The target is a START-like domain-containing protein from Bacteroidales.

Target sequence: MNKEKFVAEYELKSVSPALLWPYIGTKNGLADWFADDVQSDGKLFTFYWNKSSQQAHQVAMRTGLYIRFHWLDDEEEKSFFELRITTSELTGYTMLMVTDFAYPDEMDDSRDLWDHQIETLRRKLGV

Starting nanobody, numbered sequentially along the chain: QVQLVESGGGLVQAGGSLRLSCAASGFTVSSFSMAWFRRAPGKEREFVAAIRRVGGTTYYTDSVKGRFTISRDHAKNTVSLQMNSLRPEDTAVYYCARLRGGMAIFSELFYDYWGQGTRVTVSA

Predicted structure:
């Protein structure tokens, strides 16, 4: 069974792309919502939960637009997760587009986990 | 419906061994990544060991590497934690947990079912 790509989009009303970018594209911002703490050395990011950590490579990034990570312990070489800022053409609201990979039978849970994580981000942003 | 029941805890002297077992019901153990966490008195619950559903890759917190081994038995639908060379600082309640998904295996957030725990006490 191979992992499949999915996209989850989140509307962030009353948040500018400039305000959002530091939360998704920096270690300090990610430590506010994604993990308990985040450290980086170049493109190597270390995410902490409780006293344990997991490492990911920043495999792509464009400041102000998106950041993409590959977990070092993910055997699926094509897998990544990506946080991307877009703007809704219909409403003009800032959108956070999450791209991730999951096994088909974990897809719903993976989406629910992102929903939970983005709820934490919303609270930090005041939205 | 989903239940996780730990067993095998007890009192043991430092240097001794214990084998914890986690009996799963309501789901097939091999269909999920599984983990052991522990909570020492006055401390937060911490990750101990995990086994991935695909490939069976195992993970351990640094303080238990080389001493603890996580395994699963598909026929018995159980996950086990073999604990060797036990130390007083291993004293804790040990919990079995099921990963709901995702790659962040060390985050408690990503586990949807937990057992009630089994107590391990390691005396000097």
């Amino acid at each position: 069974m191979n992992k499949e790509k999915f996209v989850a989009e989140y509307e962030l009303k009353s948040v500018s792309p400039a305000l959002l970018w530091p939360y998704i594209g920096t270690k300090n911002g990610l430590a506010d919502w994604f993990a308990d703490d985040v450290q980086s050395d170049g493109k190597l990011f270390t995410f902490y939960w409780n006293k344990s950590s997991q490492q990911a490579h920043q495999v792509a990034m464009r400041t102000g637009l998106y950041i993409r990570f590959h977990w070092l312990d993910d055997e699926e070489e094509k897998s990544f997760f990506e946080l991307r800022i877009t703007t809704s053409e219909l409403t003009g609201y800032t959108m956070l587009m999450v791209t991730d990979f999951a096994y088909p039978d974990e897809m719903d849970d993976s989406r629910d986990l992102w929903d939970h994580q983005i709820e934490t981000l919303r609270r930090k942003l005041g939205v | 419906q989903v239940q996780l029941v730990e067993s095998g805890g007890g009192l043991v002297q430092a240097g001794g061994s214990l084998r914890l077992s986690c009996a799963a019901s309501g789901f097939t153990v091999s269909s999920f990544s599984m983990a052991w966490f522990r909570r020492a008195p006055g401390k937060e619950r911490e990750f101990v060991a995990a086994i991935r559903r695909v490939g069976g890759t195992t993970y351990y917190t640094d303080s238990v590497k080389g001493r603890f081994t996580i395994s699963r038995d598909h026929a018995k639908n159980t996950v086990s934690l073999q604990m060797n060379s036990l130390r007083p600082e291993d004293t804790a309640v040990y919990y079995c947990a099921r990963l709901r998904g995702g790659m962040a295996i060390f985050s408690e957030l990503f586990y949807d079912y937990w057992g009630q725990g089994t107590r391990v006490t390691v005396s000097a």

All structures and binding effects reported here are computed, and none is measured.

## Trial 1: Proline at 106

The edit is proline in place of Phe106, a residue in the binder's CDR3 loop that rests against target Ser52, Ser53 and Gln54. Predicted binding deteriorates, so the starting design remains the template, the best design so far and the basis for the next edit. The variant has no reliable modelled placement on the target. Losing the aromatic ring or restricting the backbone could be responsible.

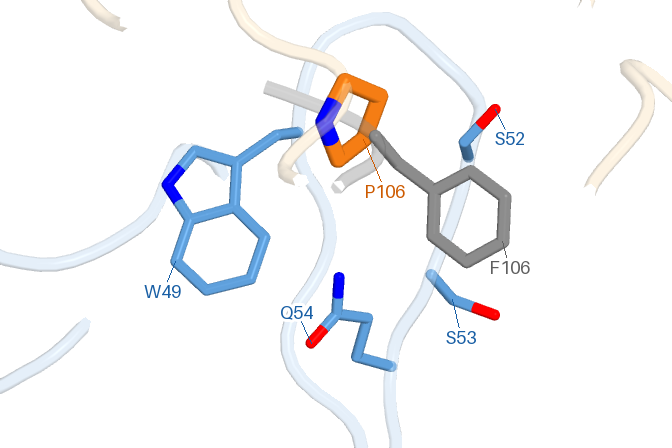
Proline in place of Phe106 near target Trp49, Ser52, Ser53 and Gln54, with the old side chain gray, the new one orange and target residues blue. These views use one predicted model apiece and draw its polar contacts as dashes; the text follows the consensus of the predictions, so the two can differ.

## Trial 2: Serine at 53

Serine goes in place of Arg53 in CDR2, which forms salt bridges with Asp105 and Glu106 on a target helix. The variant is predicted to perform far worse than the template and is dropped. Its bound position is uncertain, but a short, neutral serine presumably cannot replace arginine's attraction to this acidic pair.

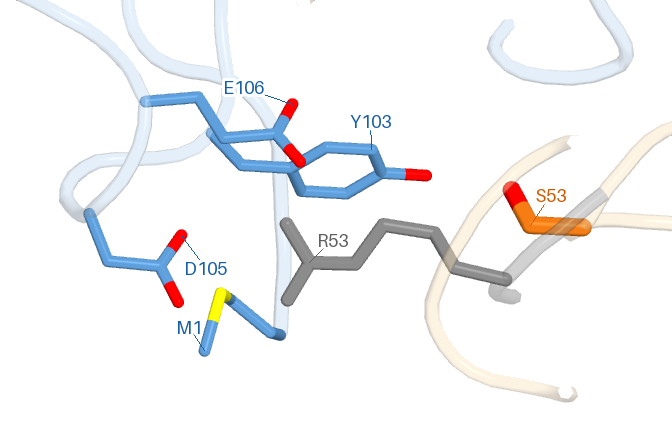
Serine in place of Arg53, with target Tyr103, Asp105 and Glu106.

## Trial 3: Arginine at 107

This trial puts arginine in place of Ser107, a CDR3 residue lying against target Trp49. Affinity is expected to increase, and the variant becomes the template. Arg107 keeps the Trp49 contact, while binder Ile105 loses its backbone hydrogen bond to target Gln54. A larger side chain may cover the tryptophan better, though the contacts alone do not explain the gain.

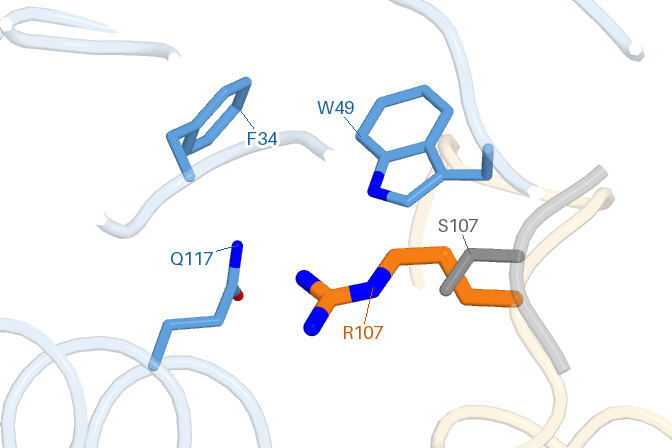
Arginine in place of Ser107, with target Phe34, Trp49 and Gln117.

## Trial 4: Proline at 106

Proline in place of Phe106 is now tested beside Arg107, in a template where the phenylalanine touches target Trp49, Ser52, Ser53 and Gln54. The edit is predicted to give a far tighter binder and is carried forward.

Pro106 sits against target Trp49, Ser52 and Gln54. Binder Ile105 regains its backbone hydrogen bond to Gln54, and binder Tyr59 gains a hydrogen bond to the backbone of target Asp73. Framework Lys43 also comes near target Lys51, a potentially repulsive pairing. Proline may hold the loop in a shape that suits the target strand. Since the same edit fares worse beside Ser107, its benefit appears to depend on its neighbor.

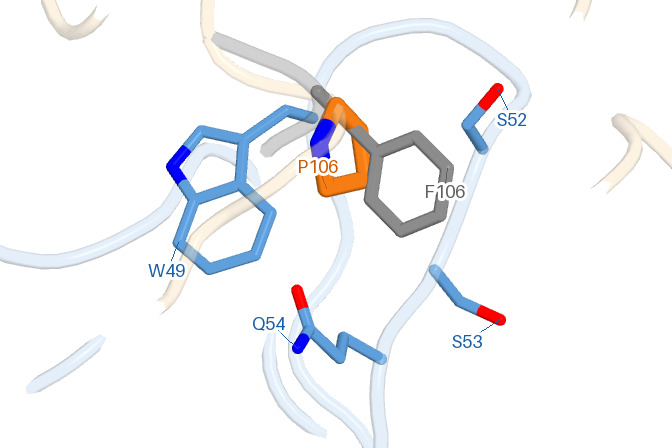
Proline in place of Phe106, with target Trp49, Ser52, Ser53 and Gln54.

## Trial 5: Tryptophan at 102

The edit is tryptophan in place of Gly102 in CDR3, which only grazes target Glu106, Ser110 and Leu113. Computed binding deteriorates sharply, and the template stands. No dependable complex emerges. There may be too little room for an indole ring, or the loop may need a backbone conformation that glycine adopts most easily.

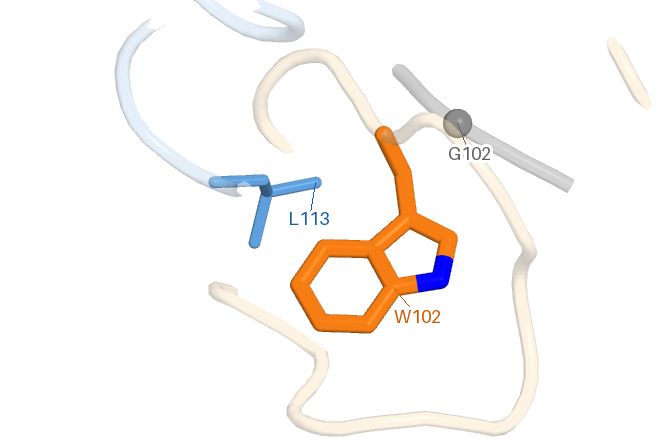
Tryptophan in place of Gly102, with target Leu113.

## Trial 6: Tyrosine at 110

Tyrosine goes in place of Phe110, whose ring extends from CDR3 onto Leu113 and Gln117 of a target helix. The modelled variant performs on par with the template and is not adopted. Tyr110 keeps both contacts and adds a hydrogen bond to Gln117, which binder Arg107 now also touches. The shared ring probably does most of the work, with the new bond perhaps only repaying the cost of removing water from the hydroxyl.

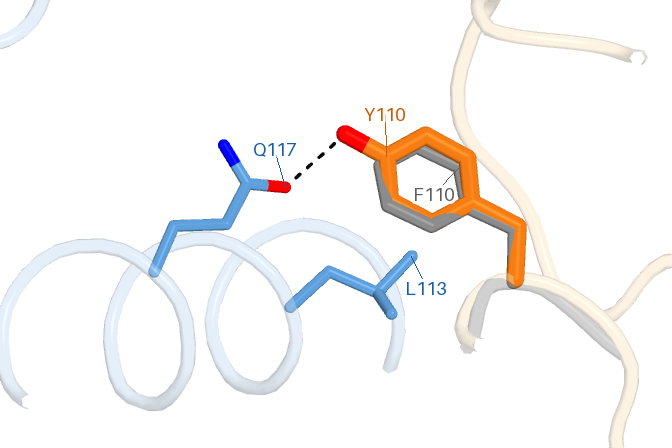
Tyrosine in place of Phe110, with target Leu113 and Gln117.

## Trial 7: Valine at 110

Valine in place of Phe110 alters the same contact with target Leu113 and Gln117. Affinity is expected to fall steeply, so phenylalanine stays. The variant cannot be positioned with confidence. Valine is hydrophobic but short, and likely fails to span the surface that either aromatic ring covers.

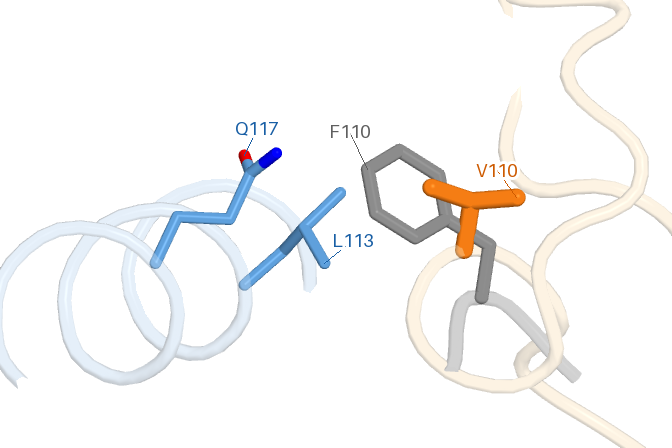
Valine in place of Phe110, with target Leu113 and Gln117.

## Trial 8: Glutamine at 52

This trial puts glutamine in place of Arg52, the CDR2 residue that forms a salt bridge with Asp73 in a target loop. The prediction is a far looser binder, and the template is unchanged. No trustworthy bound structure is available. Glutamine can form hydrogen bonds but is shorter and uncharged, which suggests that arginine's charge or reach matters here.

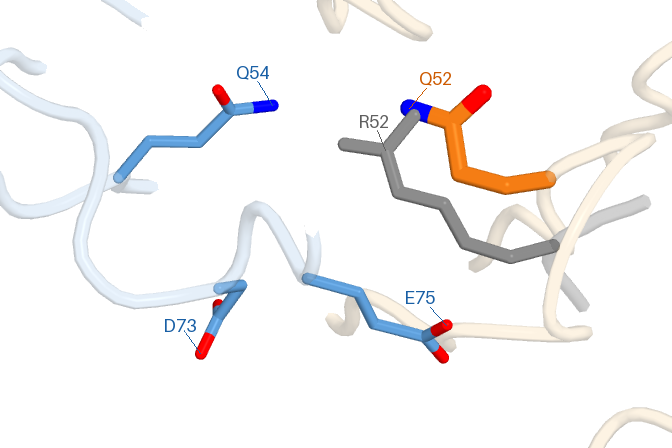
Glutamine in place of Arg52, with target Gln54, Asp73 and Glu75.

## Trial 9: Leucine at 105

The edit is leucine in place of Ile105 in CDR3, which meets target Gln54 through a backbone hydrogen bond. Predicted binding improves, and Leu105 joins the template. Leucine preserves that bond and also settles against Gln54. Moving the side chain's branch one carbon farther from the backbone plausibly gives a closer fit at the same size.

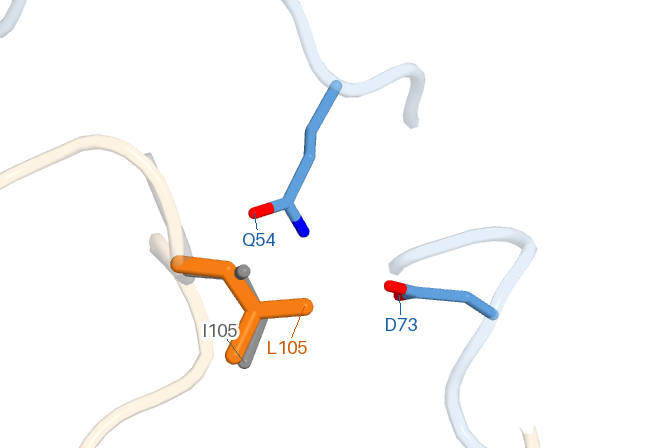
Leucine in place of Ile105, with target Gln54 and Asp73.

## Trial 10: Methionine at 53

Methionine goes in place of Arg53, which now lies against target Tyr103 and Glu106 and forms salt bridges with Asp105 and Glu106. The variant is computed to perform far worse than the template and is set aside. Met53 only brushes Tyr103 and Glu106, and binder Leu105 loses its packing against target Gln54. A long, flexible side chain is apparently insufficient without the positive charge.

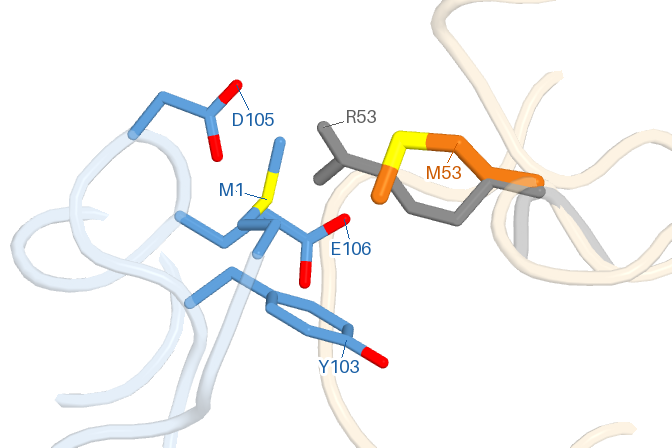
Methionine in place of Arg53, with target Tyr103, Asp105 and Glu106.

## Trial 11: Tyrosine at 100

This trial puts tyrosine in place of Arg100 in CDR3, which contacts target Asp109 and Leu113 and pairs its charge with target Asp109 and Asp112. Expected affinity decreases greatly, so arginine is retained. Tyr100 still touches Asp109 and Leu113 and forms a hydrogen bond to Asp112, but both salt bridges disappear, as does the packing of binder Leu105 against target Gln54. A neutral hydrogen bond seems a poor substitute for charge pairing at this acidic patch.

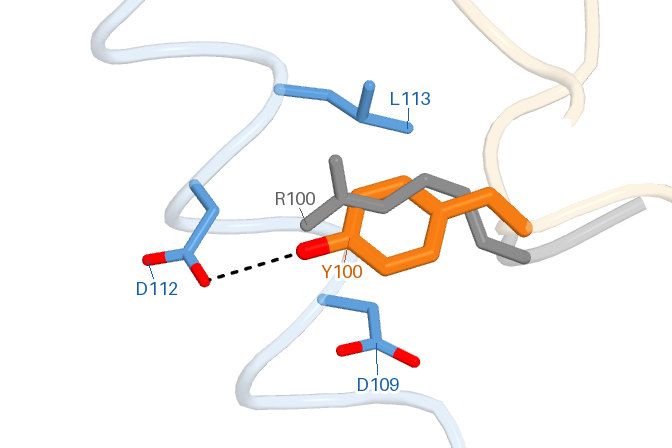
Tyrosine in place of Arg100, with target Asp109, Asp112 and Leu113.

## Trial 12: Leucine at 106

The edit is leucine in place of Pro106, which rests on target Trp49, Ser52 and Gln54. It is predicted to make the binder looser, and proline stays. Leu106 reaches the same residues plus target Ser53, but framework Phe47 loses contact with target Ser52, and binder Arg107 loses a hydrogen bond it makes to target Gln117 in the template. Proline's advantage in this setting may therefore lie in shaping the loop and positioning other residues.

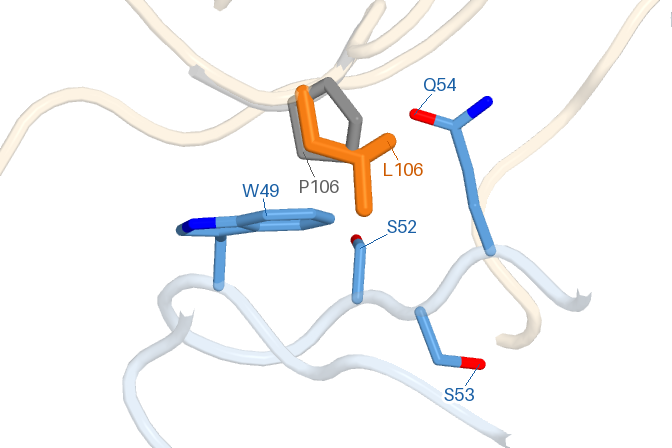
Leucine in place of Pro106, with target Trp49, Ser52, Ser53 and Gln54.

## Trial 13: Valine at 110

Valine in place of Phe110 is tested on the template carrying Leu105, where the ring still meets target Leu113 and Gln117. Modelled binding deteriorates severely, and the edit is discarded. As in trial 7, the bound arrangement is unresolved, and the result is consistent with a need for a broad side chain here.

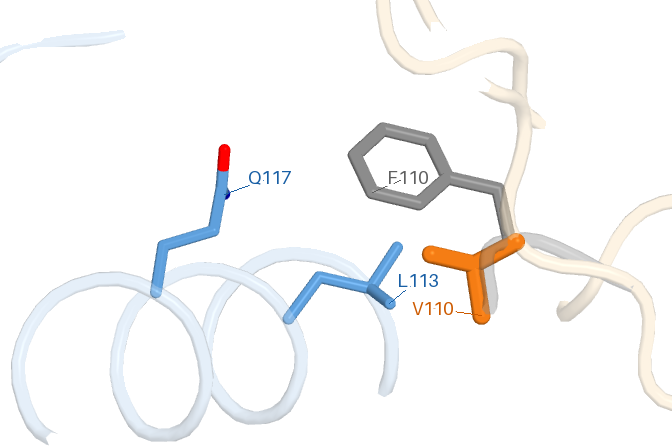
Valine in place of Phe110, with the variant laid onto the earlier design's pose beside target Leu113 and Gln117.

## Trial 14: Tyrosine at 53

Tyrosine goes in place of Arg53, which touches target Tyr103 and pairs with the acidic Asp105 and Glu106. The variant is predicted to perform far worse than the template, which is kept. Tyr53 lies against target Asp109 instead. Binder Arg52 loses its salt bridge to target Asp73, and binder Leu105 and Pro106 no longer nestle against target Gln54. These wider changes suggest that Arg53 helps set the position of the whole binder.

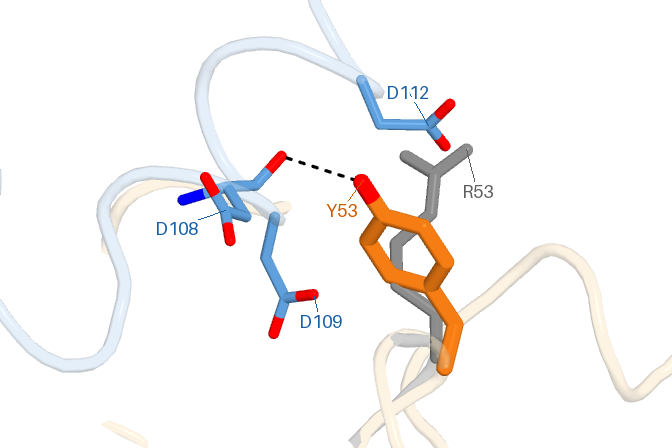
Tyrosine in place of Arg53, with the old binder laid onto the new pose beside target Asp108, Asp109 and Asp112.

## Trial 15: Valine at 107

The edit is valine in place of Arg107, which contacts target Trp49 and forms a hydrogen bond to target Gln117. Affinity is expected to stay about the same, and the template keeps arginine. Val107 retains only the Trp49 contact. Arginine's earlier advantage over serine may thus owe more to nonpolar contact than to charge or hydrogen bonding.

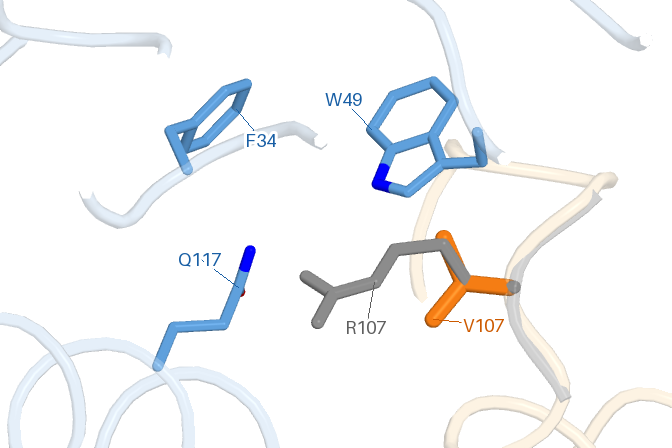
Valine in place of Arg107, with target Phe34, Trp49 and Gln117.

## The best design and what the target favors

The best design is the variant from trial 9, with leucine in place of Ile105, proline in place of Phe106 and arginine in place of Ser107. It is predicted to bind far better than the starting design, and its interface is modelled with confidence.

Final sequence: QVQLVESGGGLVQAGGSLRLSCAASGFTVSSFSMAWFRRAPGKEREFVAAIRRVGGTTYYTDSVKGRFTISRDHAKNTVSLQMNSLRPEDTAVYYCARLRGGMALPRELFYDYWGQGTRVTVSA

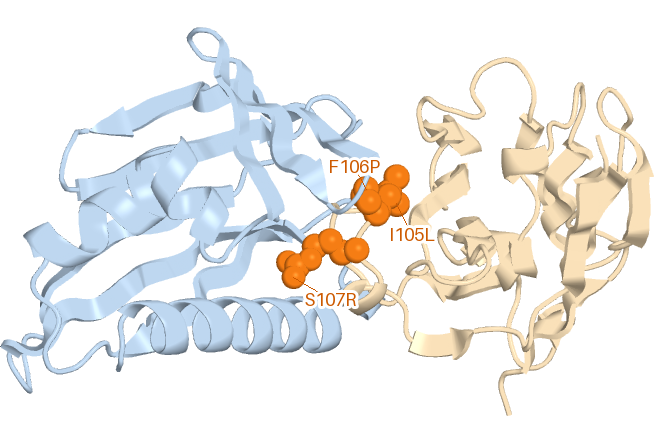
The whole final complex, with the target pale blue, the binder pale orange and the side chains that differ from the start as orange spheres.

The predictions favor arginine at three binder positions facing acidic target residues: Arg52 opposite Asp73, Arg53 opposite Asp105 and Glu106, and Arg100 opposite Asp109 and Asp112. Along the target surface formed by Trp49, Ser52 and Gln54, they favor a binder with leucine at 105, proline at 106 and either arginine or valine at 107. Binder position 110 is best served by an aromatic ring against target Leu113 and Gln117, with phenylalanine and tyrosine comparable. Binder Tyr59, Met103, Ala104 and Leu109 also line the modelled interface, but their preferences are untested.

The predictions argue against neutral replacements for binder Arg52, Arg53 or Arg100, a bulky tryptophan at 102 and a short valine at 110. They also disfavor proline at 106 while serine remains at 107, so those two positions are best chosen together.